# Substitutions in a minibinder designed against 30S ribosomal protein S23

Target, bacterial 30S ribosomal protein S23: MYTDFTQMPVWKKGMDIAVDVFFISNSLPRKEDYALTSQIRRSAESISANISEGFGRAETKDKTMFYKFSRGYETKNHLIYGNLVRYFELEKTQIIIAQIERLIHELNKIIKTLESNLPPTSHP

Starting binder: MSIEEFVEEVVEELKELIEDEDYGEAQSKAANLALEQYGDDPSYYLIGVNAFGDAAQDMAKSGSIDADEKLEKIAEHLEKALEEYLSQ

Folding the sequences together gives this model.
């Protein structure tokens, strides 16, 4: 369907999340420049990076692994930490978290479709 | 409880989540367990998140590995991160 990962809606959503994280993290104190600020920006940027990596992989197991790691849970957890230490306004973080949850939903659909082409894994 | 004993407990708590490839829930659980264990400093939540994230990057670079190997990577990164922080 897509010939390039930049056409994927999930990739575009990942980029939008990374931009929103960039702006929310601008308010962090300078002591966080090489801590939370860099960490949350890196995790948010990795969303689209893992989607593009998964798109480029030939093997279905490799694709699903990267798409599972692109679901943005680390960014969500960084936002939770920022709330815990009262760096972020709760309403602003809830908006970004809602975007992450919608991304997770769409990635799970892609993963489910890809996994339908693999033998079922027995669960003990 | 030593760091090694705590990390062994975390790995046991994460085992089913990692077998089911529920990495987001596993990361959140690791972060919560670290905060609960060391609970006077919210930095332990962040340490759990970041150590898991580093382990996940190792898993991605390692290709197809089984759940036991994934759990070993989580344990290694979490132990290292806790040792570094607690030694300060």
């Amino acid at each position: 369907m897509y010939t390039d990962f930049t056409q994927m809606p999930v990739w575009k959503k990942g980029m939008d999340i990374a931009v929103d994280v960039f702006f929310i993290s601008n308010s962090l104190p300078r002591k966080e420049d090489y801590a939370l600020t860099s960490q949350i920006r890196r995790s948010a940027e990795s969303i689209s990076a893992n989607i593009s990596e998964g798109f480029g992989r030939a093997e279905t197991k490799d694709k699903t692994m990267f798409y599972k790691f692109s679901r943005g849970y680390e960014t969500k957890n960084h936002l939770i930490y920022g709330n815990l230490v009262r760096y972020f306004e709760l309403e602003k973080t809830q908006i970004i978290i809602a975007q992450i949850e919608r991304l997770i939903h769409e990635l799970n659909k892609i993963i489910k479709t890809l996994e339908s082409n693999l033998p079922p894994t027995s669960h003990p | 409880m030593s760091i090694e004993e705590f990390v062994e407990e975390v790995v046991e708590e994460l085992k089913e989540l990692i077998e089911d490839e529920d990495y987001g829930e596993a990361q959140s659980k690791a972060a919560n367990l670290a905060l609960e264990q060391y609970g006077d400093d919210p930095s332990y939540y962040l340490i759990g998140v970041n150590a898991f994230g580093d382990a996940a990057q190792d898993m991605a670079k390692s290709g197809s590995i089984d759940a036991d190997e994934k759990l070993e990577k989580i344990a290694e990164h979490l132990e290292k991160a806790l040792e570094e922080y607690l030694s300060q």

All structures and outcomes described here are computed predictions, and none has been checked by experiment.

## Trial 1. Serine 43 to tryptophan

Changing binder serine 43 to tryptophan made the modelled interaction far weaker than in the starting design, which remained the current lead. Ser43, in helix 3, had only grazed target Tyr81. The variant had no reliable binding pose, possibly because the large indole did not fit there.

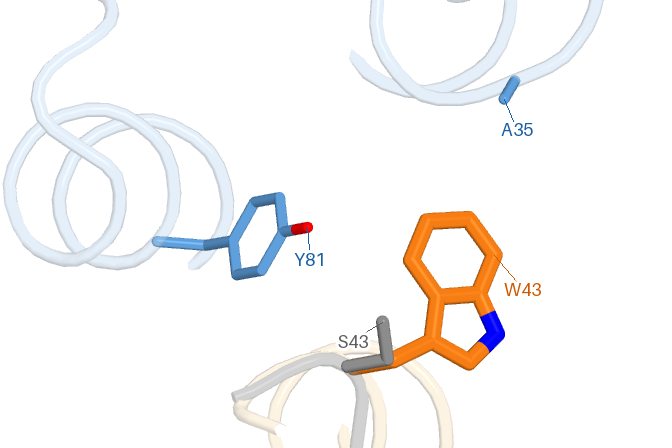
Serine 43 to tryptophan, overlaid on the earlier pose near target Ala35 and Tyr81, with the old side chain gray, the new one orange and target residues blue. Dashes in these pictures mark polar contacts in a single prediction; the text follows the consensus of the predictions, so the two can differ.

## Trial 2. Leucine 46 to isoleucine

The binder ranked far lower with leucine 46 changed to isoleucine. Leu46, in helix 3, had rested against target Tyr81, and the variant could not be placed with confidence. Isoleucine is equally large but branches nearer the backbone, so shape may have mattered beyond hydrophobicity.

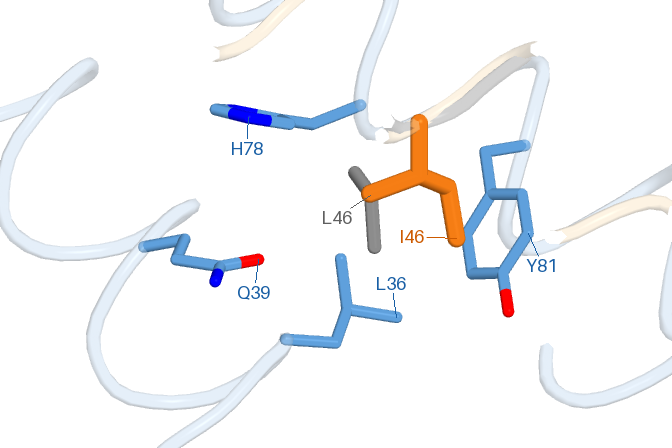
Leucine 46 to isoleucine, overlaid on the earlier pose beside target Leu36, Gln39, His78 and Tyr81.

## Trial 3. Methionine 59 to serine

Substitution of binder methionine 59 to serine was expected to hurt greatly. Met59 had extended from helix 3 onto target Phe69. A short, polar serine probably could not cover that ring, and no dependable pose emerged.

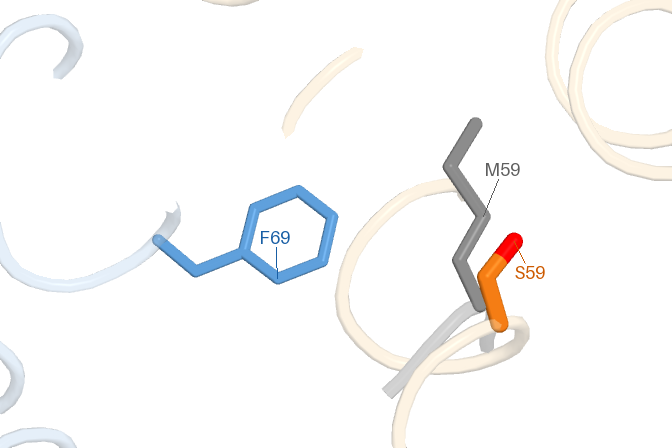
Methionine 59 to serine, overlaid on the earlier pose beside target Phe69.

## Trial 4. Aspartate 54 to glutamine

With aspartate 54 changed to glutamine, the binder came out far behind in the prediction. Asp54, in helix 3, had made only marginal contact with target Arg42. Removing a negative charge near arginine may have contributed, but so slight a contact did not explain why the pose became uncertain.

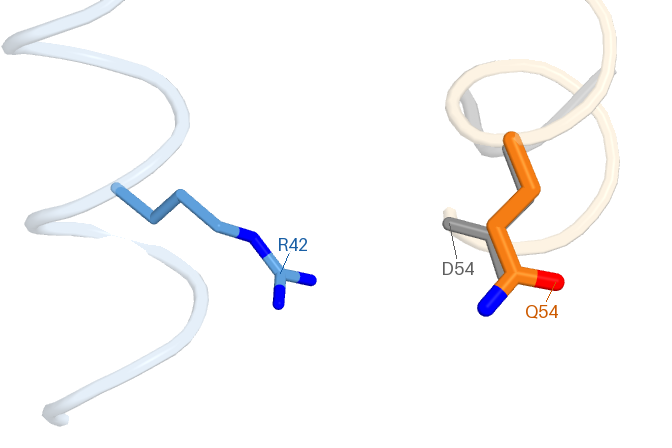
Aspartate 54 to glutamine, overlaid on the earlier pose near target Arg42.

## Trial 5. Asparagine 50 to arginine

Binder asparagine 50 to arginine greatly weakened the modelled interaction. From helix 3, Asn50 had formed hydrogen bonds with target Gln39 and His78. Arginine is longer and charged and cannot accept hydrogen bonds like an amide, which may explain why no convincing pose was found.

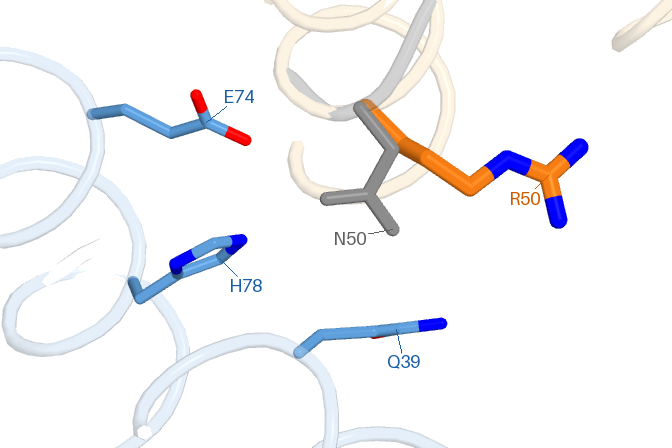
Asparagine 50 to arginine, overlaid on the earlier pose among target Gln39, Glu74 and His78.

## Trial 6. Serine 43 to proline

Changing binder serine 43 to proline gave a far lower ranking and left the pose unresolved. Since the serine had scarcely met target Tyr81, lost contact was an unlikely cause. A second proline directly after binder Pro42 may instead have distorted this part of helix 3.

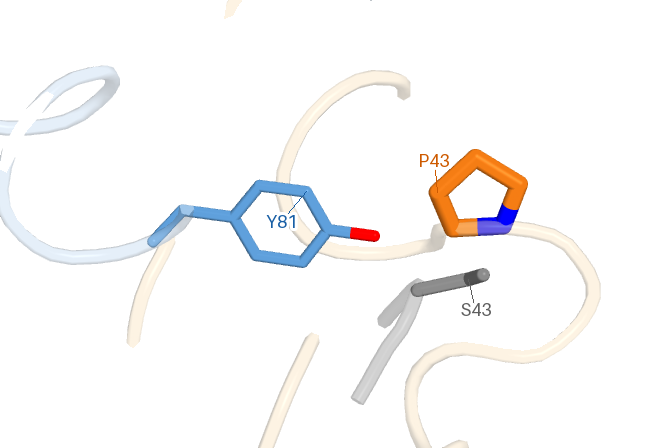
Serine 43 to proline, shown with target Tyr81.

## Trial 7. Valine 49 to glutamine and asparagine 50 to serine

Together, valine 49 to glutamine and asparagine 50 to serine in binder helix 3 were expected to hurt severely. Val49 had packed against target Asn77 and His78, while its neighbor had hydrogen-bonded to target Gln39 and His78. The variant lacked a reliable pose. Either the loss of a compact nonpolar group or the shortening of a polar one could have been responsible.

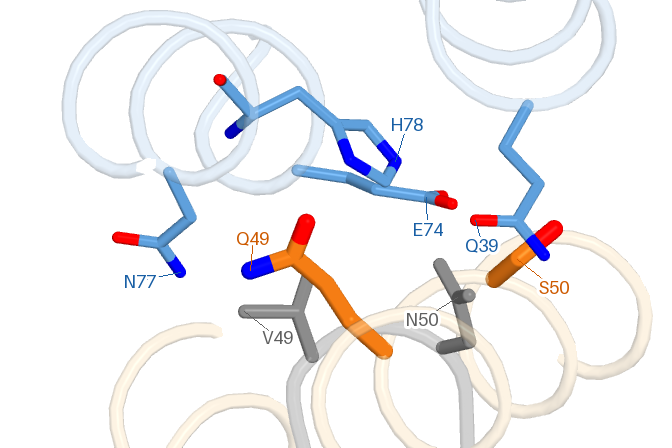
Valine 49 to glutamine and asparagine 50 to serine, with target Gln39, Glu74, Asn77 and His78.

## Trial 8. Leucine 46 to tyrosine and alanine 56 to glutamate

The binder carrying leucine 46 to tyrosine and alanine 56 to glutamate fell far behind in the prediction. These helix 3 positions had touched target Tyr81 and Phe69, respectively, and the variant could not be confidently positioned. Crowding by tyrosine and a charge beside the phenylalanine ring were both plausible causes, but were not separated.

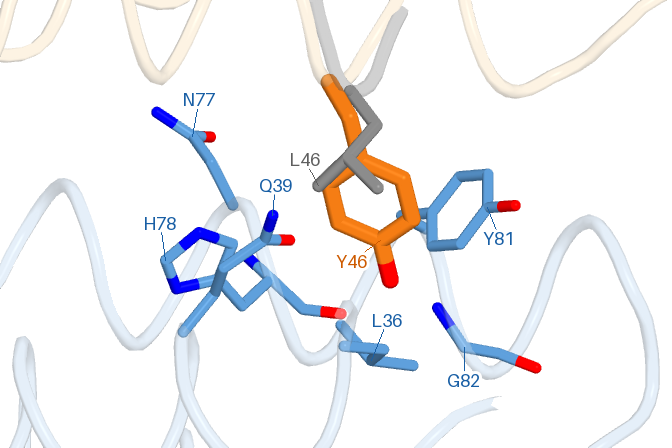
Leucine 46 to tyrosine, overlaid on the earlier pose among target Leu36, Gln39, Asn77, His78, Tyr81 and Gly82.

## Trial 9. Tyrosine 23 to alanine

The modelled interaction became much weaker when binder tyrosine 23 was changed to alanine. Tyr23, in helix 2, had lain against target Lys68 and Phe69. A methyl group presumably could not replace that broad surface, and no trustworthy pose remained.

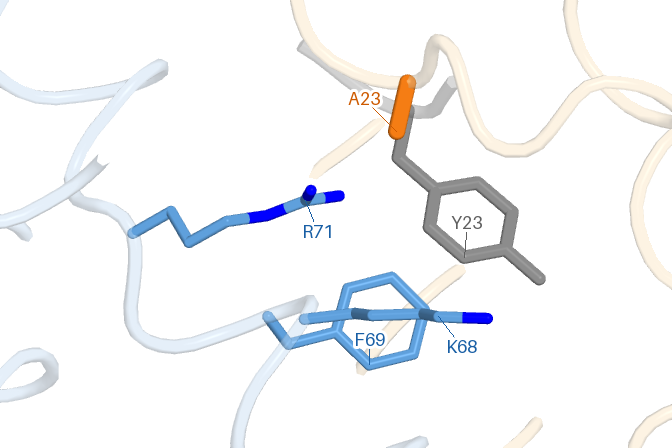
Tyrosine 23 to alanine, overlaid on the earlier pose near target Lys68, Phe69 and Arg71.

## Trial 10. Tyrosine 23 to asparagine

Binder tyrosine 23 to asparagine ranked far below the current lead, still the starting design. Again the pose was uncertain. As neither a methyl group nor a small amide had sufficed, the aromatic ring seemed important for contact with target Lys68 and Phe69.

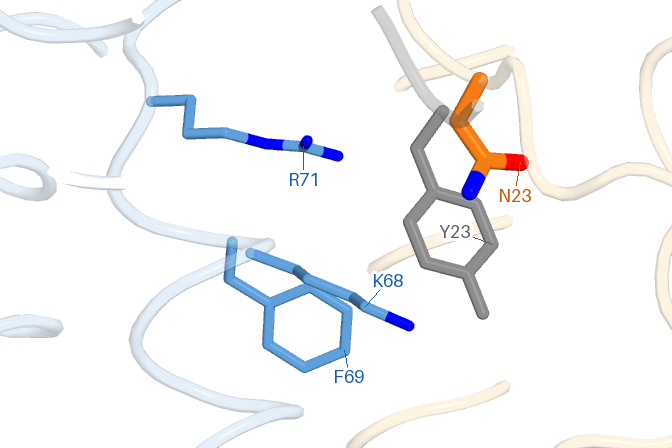
Tyrosine 23 to asparagine, with target Lys68, Phe69 and Arg71.

## Trial 11. Alanine 56 to glutamine

Changing binder alanine 56 to glutamine made the modelled interaction far stronger, and this variant became the current lead. Both residues packed against target Phe69 from helix 3, so the contact partner alone did not explain the gain. Glutamine may have covered more of the ring while avoiding the charge of the glutamate in trial 8.

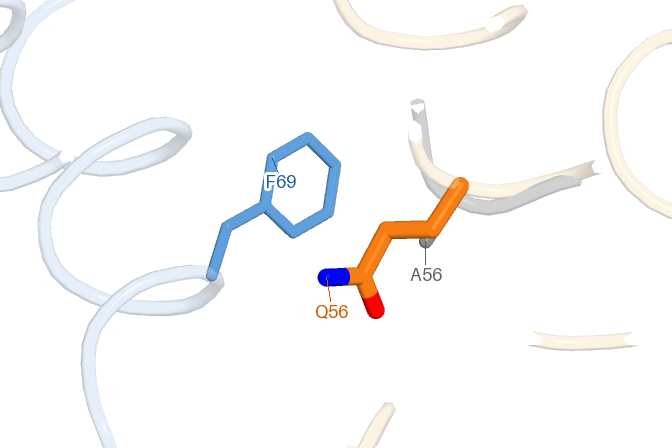
Alanine 56 to glutamine, beside target Phe69.

## Trial 12. Glycine 24 to aspartate and glutamine 27 to leucine

Glycine 24 to aspartate with glutamine 27 to leucine, both in binder helix 2, ranked lower than the current lead and was not kept. Gly24 had brushed target Tyr73 and Asn77, whereas Asp24 pressed against Tyr73. Gln27 had packed against target Glu74 and hydrogen-bonded to its backbone and to Asn77. Leu27 gave up those bonds for packing against Tyr73, Glu74 and Asn77.

Binder Gln56 also gained a hydrogen bond to the backbone of target Phe69. The lost bonds or the new charge against an aromatic ring may have outweighed these additions.

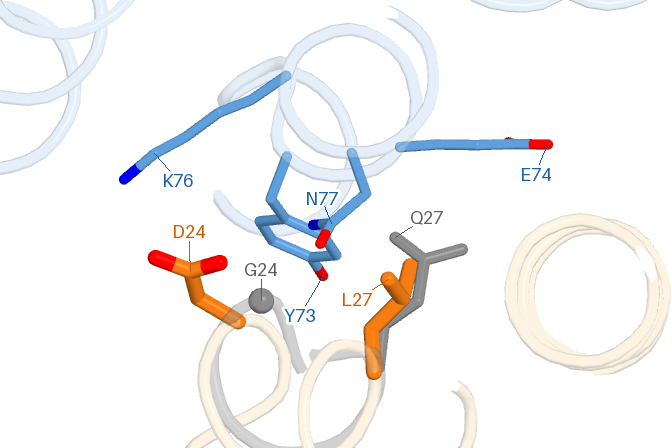
Glycine 24 to aspartate and glutamine 27 to leucine, with target Tyr73, Glu74, Lys76 and Asn77.

## Trial 13. Tyrosine 23 to phenylalanine and glutamine 56 to leucine

Combining binder tyrosine 23 to phenylalanine with glutamine 56 to leucine was expected to hurt, and neither was carried forward. Phe23 kept the contact with target Phe69 but lost that with Lys68. Leu56 still touched Phe69, as glutamine had. Each substitution removed a polar group, and either loss could have mattered.

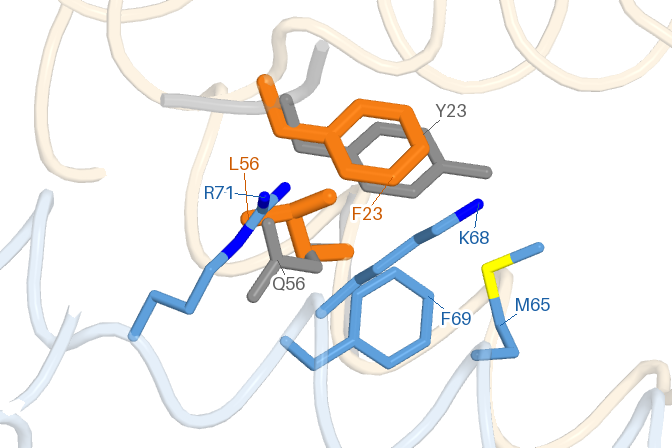
Tyrosine 23 to phenylalanine and glutamine 56 to leucine, with target Met65, Lys68, Phe69 and Arg71.

## Trial 14. Glutamine 27 to leucine and alanine 60 to methionine

The binder with glutamine 27 to leucine and alanine 60 to methionine came out ahead in the prediction and became the current lead, retaining Gln56. Leu27 again traded hydrogen bonds for packing against target Tyr73, Glu74 and Asn77. In helix 3, Met60 kept alanine's contacts with target Phe66 and Phe69 and also reached target Asn50. Binder Tyr45 lost its packing against target Asn77.

A long, flexible nonpolar side chain plausibly suited the two phenylalanines. Neither substitution was tried alone, however, so neither could be given the credit.

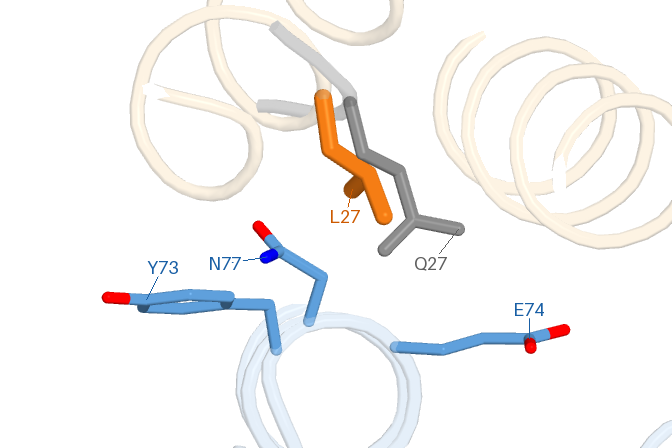
Glutamine 27 to leucine, with target Tyr73, Glu74 and Asn77.

## Trial 15. Glycine 24 to histidine and methionine 59 to isoleucine

Binder glycine 24 to histidine with methionine 59 to isoleucine ranked far lower and was discarded. His24 packed against target Tyr73 and Lys76, where glycine had only skimmed Tyr73, and Ile59 preserved the contact with target Phe69. These contacts did not account for the drop. Histidine may have crowded the interface, or the stiffer isoleucine may have fitted less well than methionine.

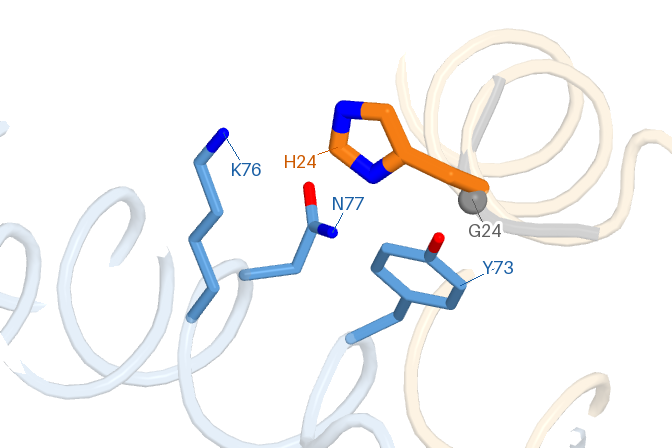
Glycine 24 to histidine, with target Tyr73, Lys76 and Asn77.

## Trial 16. Leucine 27 to tryptophan

Changing binder leucine 27 to tryptophan weakened the modelled interaction, so leucine was retained. Trp27 still met target Tyr73 and Glu74 but no longer packed against Asn77, and binder Glu21 lost its packing against target Lys68. The bulky ring may have shifted helix 2 and the preceding loop.

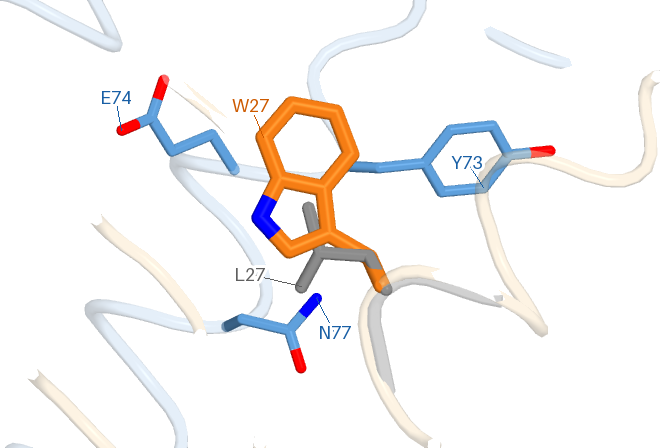
Leucine 27 to tryptophan, with target Tyr73, Glu74 and Asn77.

## Trial 17. Glutamate 21 to arginine

Binder glutamate 21 to arginine came out far behind the current lead in the prediction and was dropped. This loop glutamate had packed against target Lys68 and formed a salt bridge with it, despite lying near the like-charged target Glu115. The variant had no dependable pose, suggesting that pairing with the lysine mattered more than relieving that repulsion.

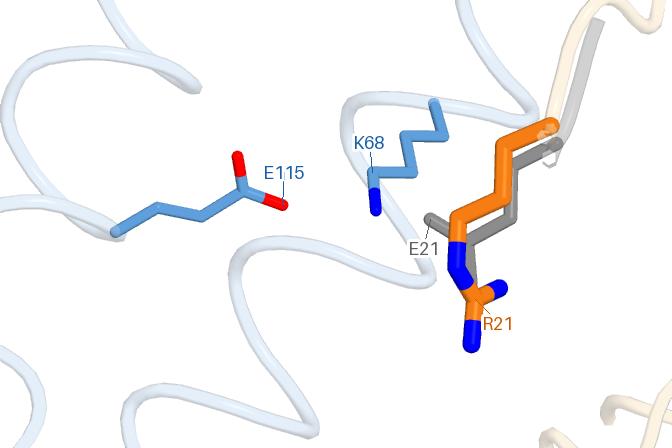
Glutamate 21 to arginine, overlaid on the earlier pose near target Lys68 and Glu115.

## Trial 18. Lysine 70 to methionine

With lysine 70 changed to methionine, the binder ranked higher and became the current lead. Lys70, in helix 4, had made no consistent target contact, whereas Met70 packed against target Phe69. Binder Ile65, in a loop, gained contacts with target Met65 and Phe69, and binder Val49 reached target Glu74. Binder Glu21 lost its packing against target Lys68 but kept the salt bridge. Exchanging a charged tip for a nonpolar one probably helped enclose Phe69.

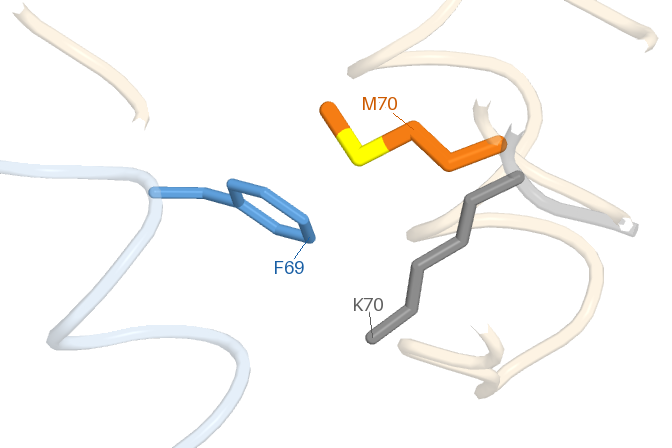
Lysine 70 to methionine, beside target Phe69.

## The resulting design

The best design was that of trial 18: MSIEEFVEEVVEELKELIEDEDYGEALSKAANLALEQYGDDPSYYLIGVNAFGDAQQDMMKSGSIDADEMLEKIAEHLEKALEEYLSQ

It carried glutamine 27 to leucine, alanine 56 to glutamine, alanine 60 to methionine and lysine 70 to methionine. It ranked far above the starting binder, and its interface was predicted with confidence.

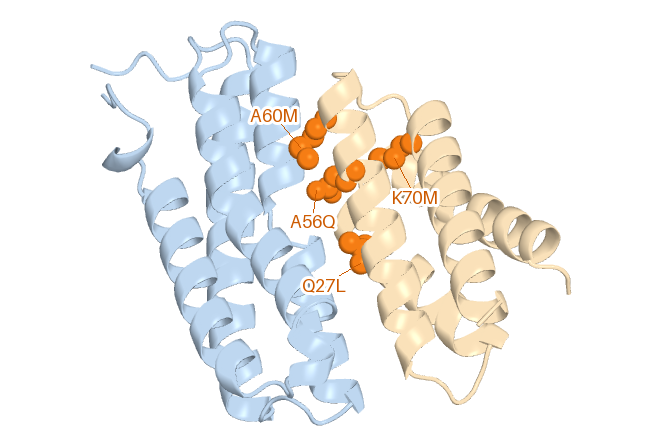
The whole final complex, with the target pale blue, the binder pale orange and side chains that differ from the start as orange spheres.

## What the predictions favored

The predictions favored surrounding target Phe69 with uncharged side chains: binder Tyr23, Gln56, Met59, Met60, Ile65 and Met70. These supplied an aromatic ring, several nonpolar groups and, at position 56, an amide that hydrogen-bonded to the Phe69 backbone in the final model.

Along the rest of the site, they favored moderately sized nonpolar binder residues, with Leu27 against target Tyr73, Glu74 and Asn77, Val49 against Glu74, Asn77 and His78, and Leu46 against Tyr81. Binder Pro42 and Tyr45 between them covered target Ile80, Tyr81, Leu84 and Val85, while binder Ser28 and Tyr45 hydrogen-bonded to target Asn77, although these three positions were never varied. Other polar features worth keeping were an acid at binder position 21 for target Lys68, and a short amide at binder position 50 for target Gln39 and His78.

The predictions argued against small replacements at binder positions 23 and 59, arginine at 21 or 50, tryptophan at 27 or 43, and proline at 43. Even the modest changes to isoleucine at 46 and glutamine at 54 were expected to hurt greatly. Both variants that enlarged binder Gly24 ranked lower despite added contact there, so glycine remained the safer choice, though each also carried a second substitution.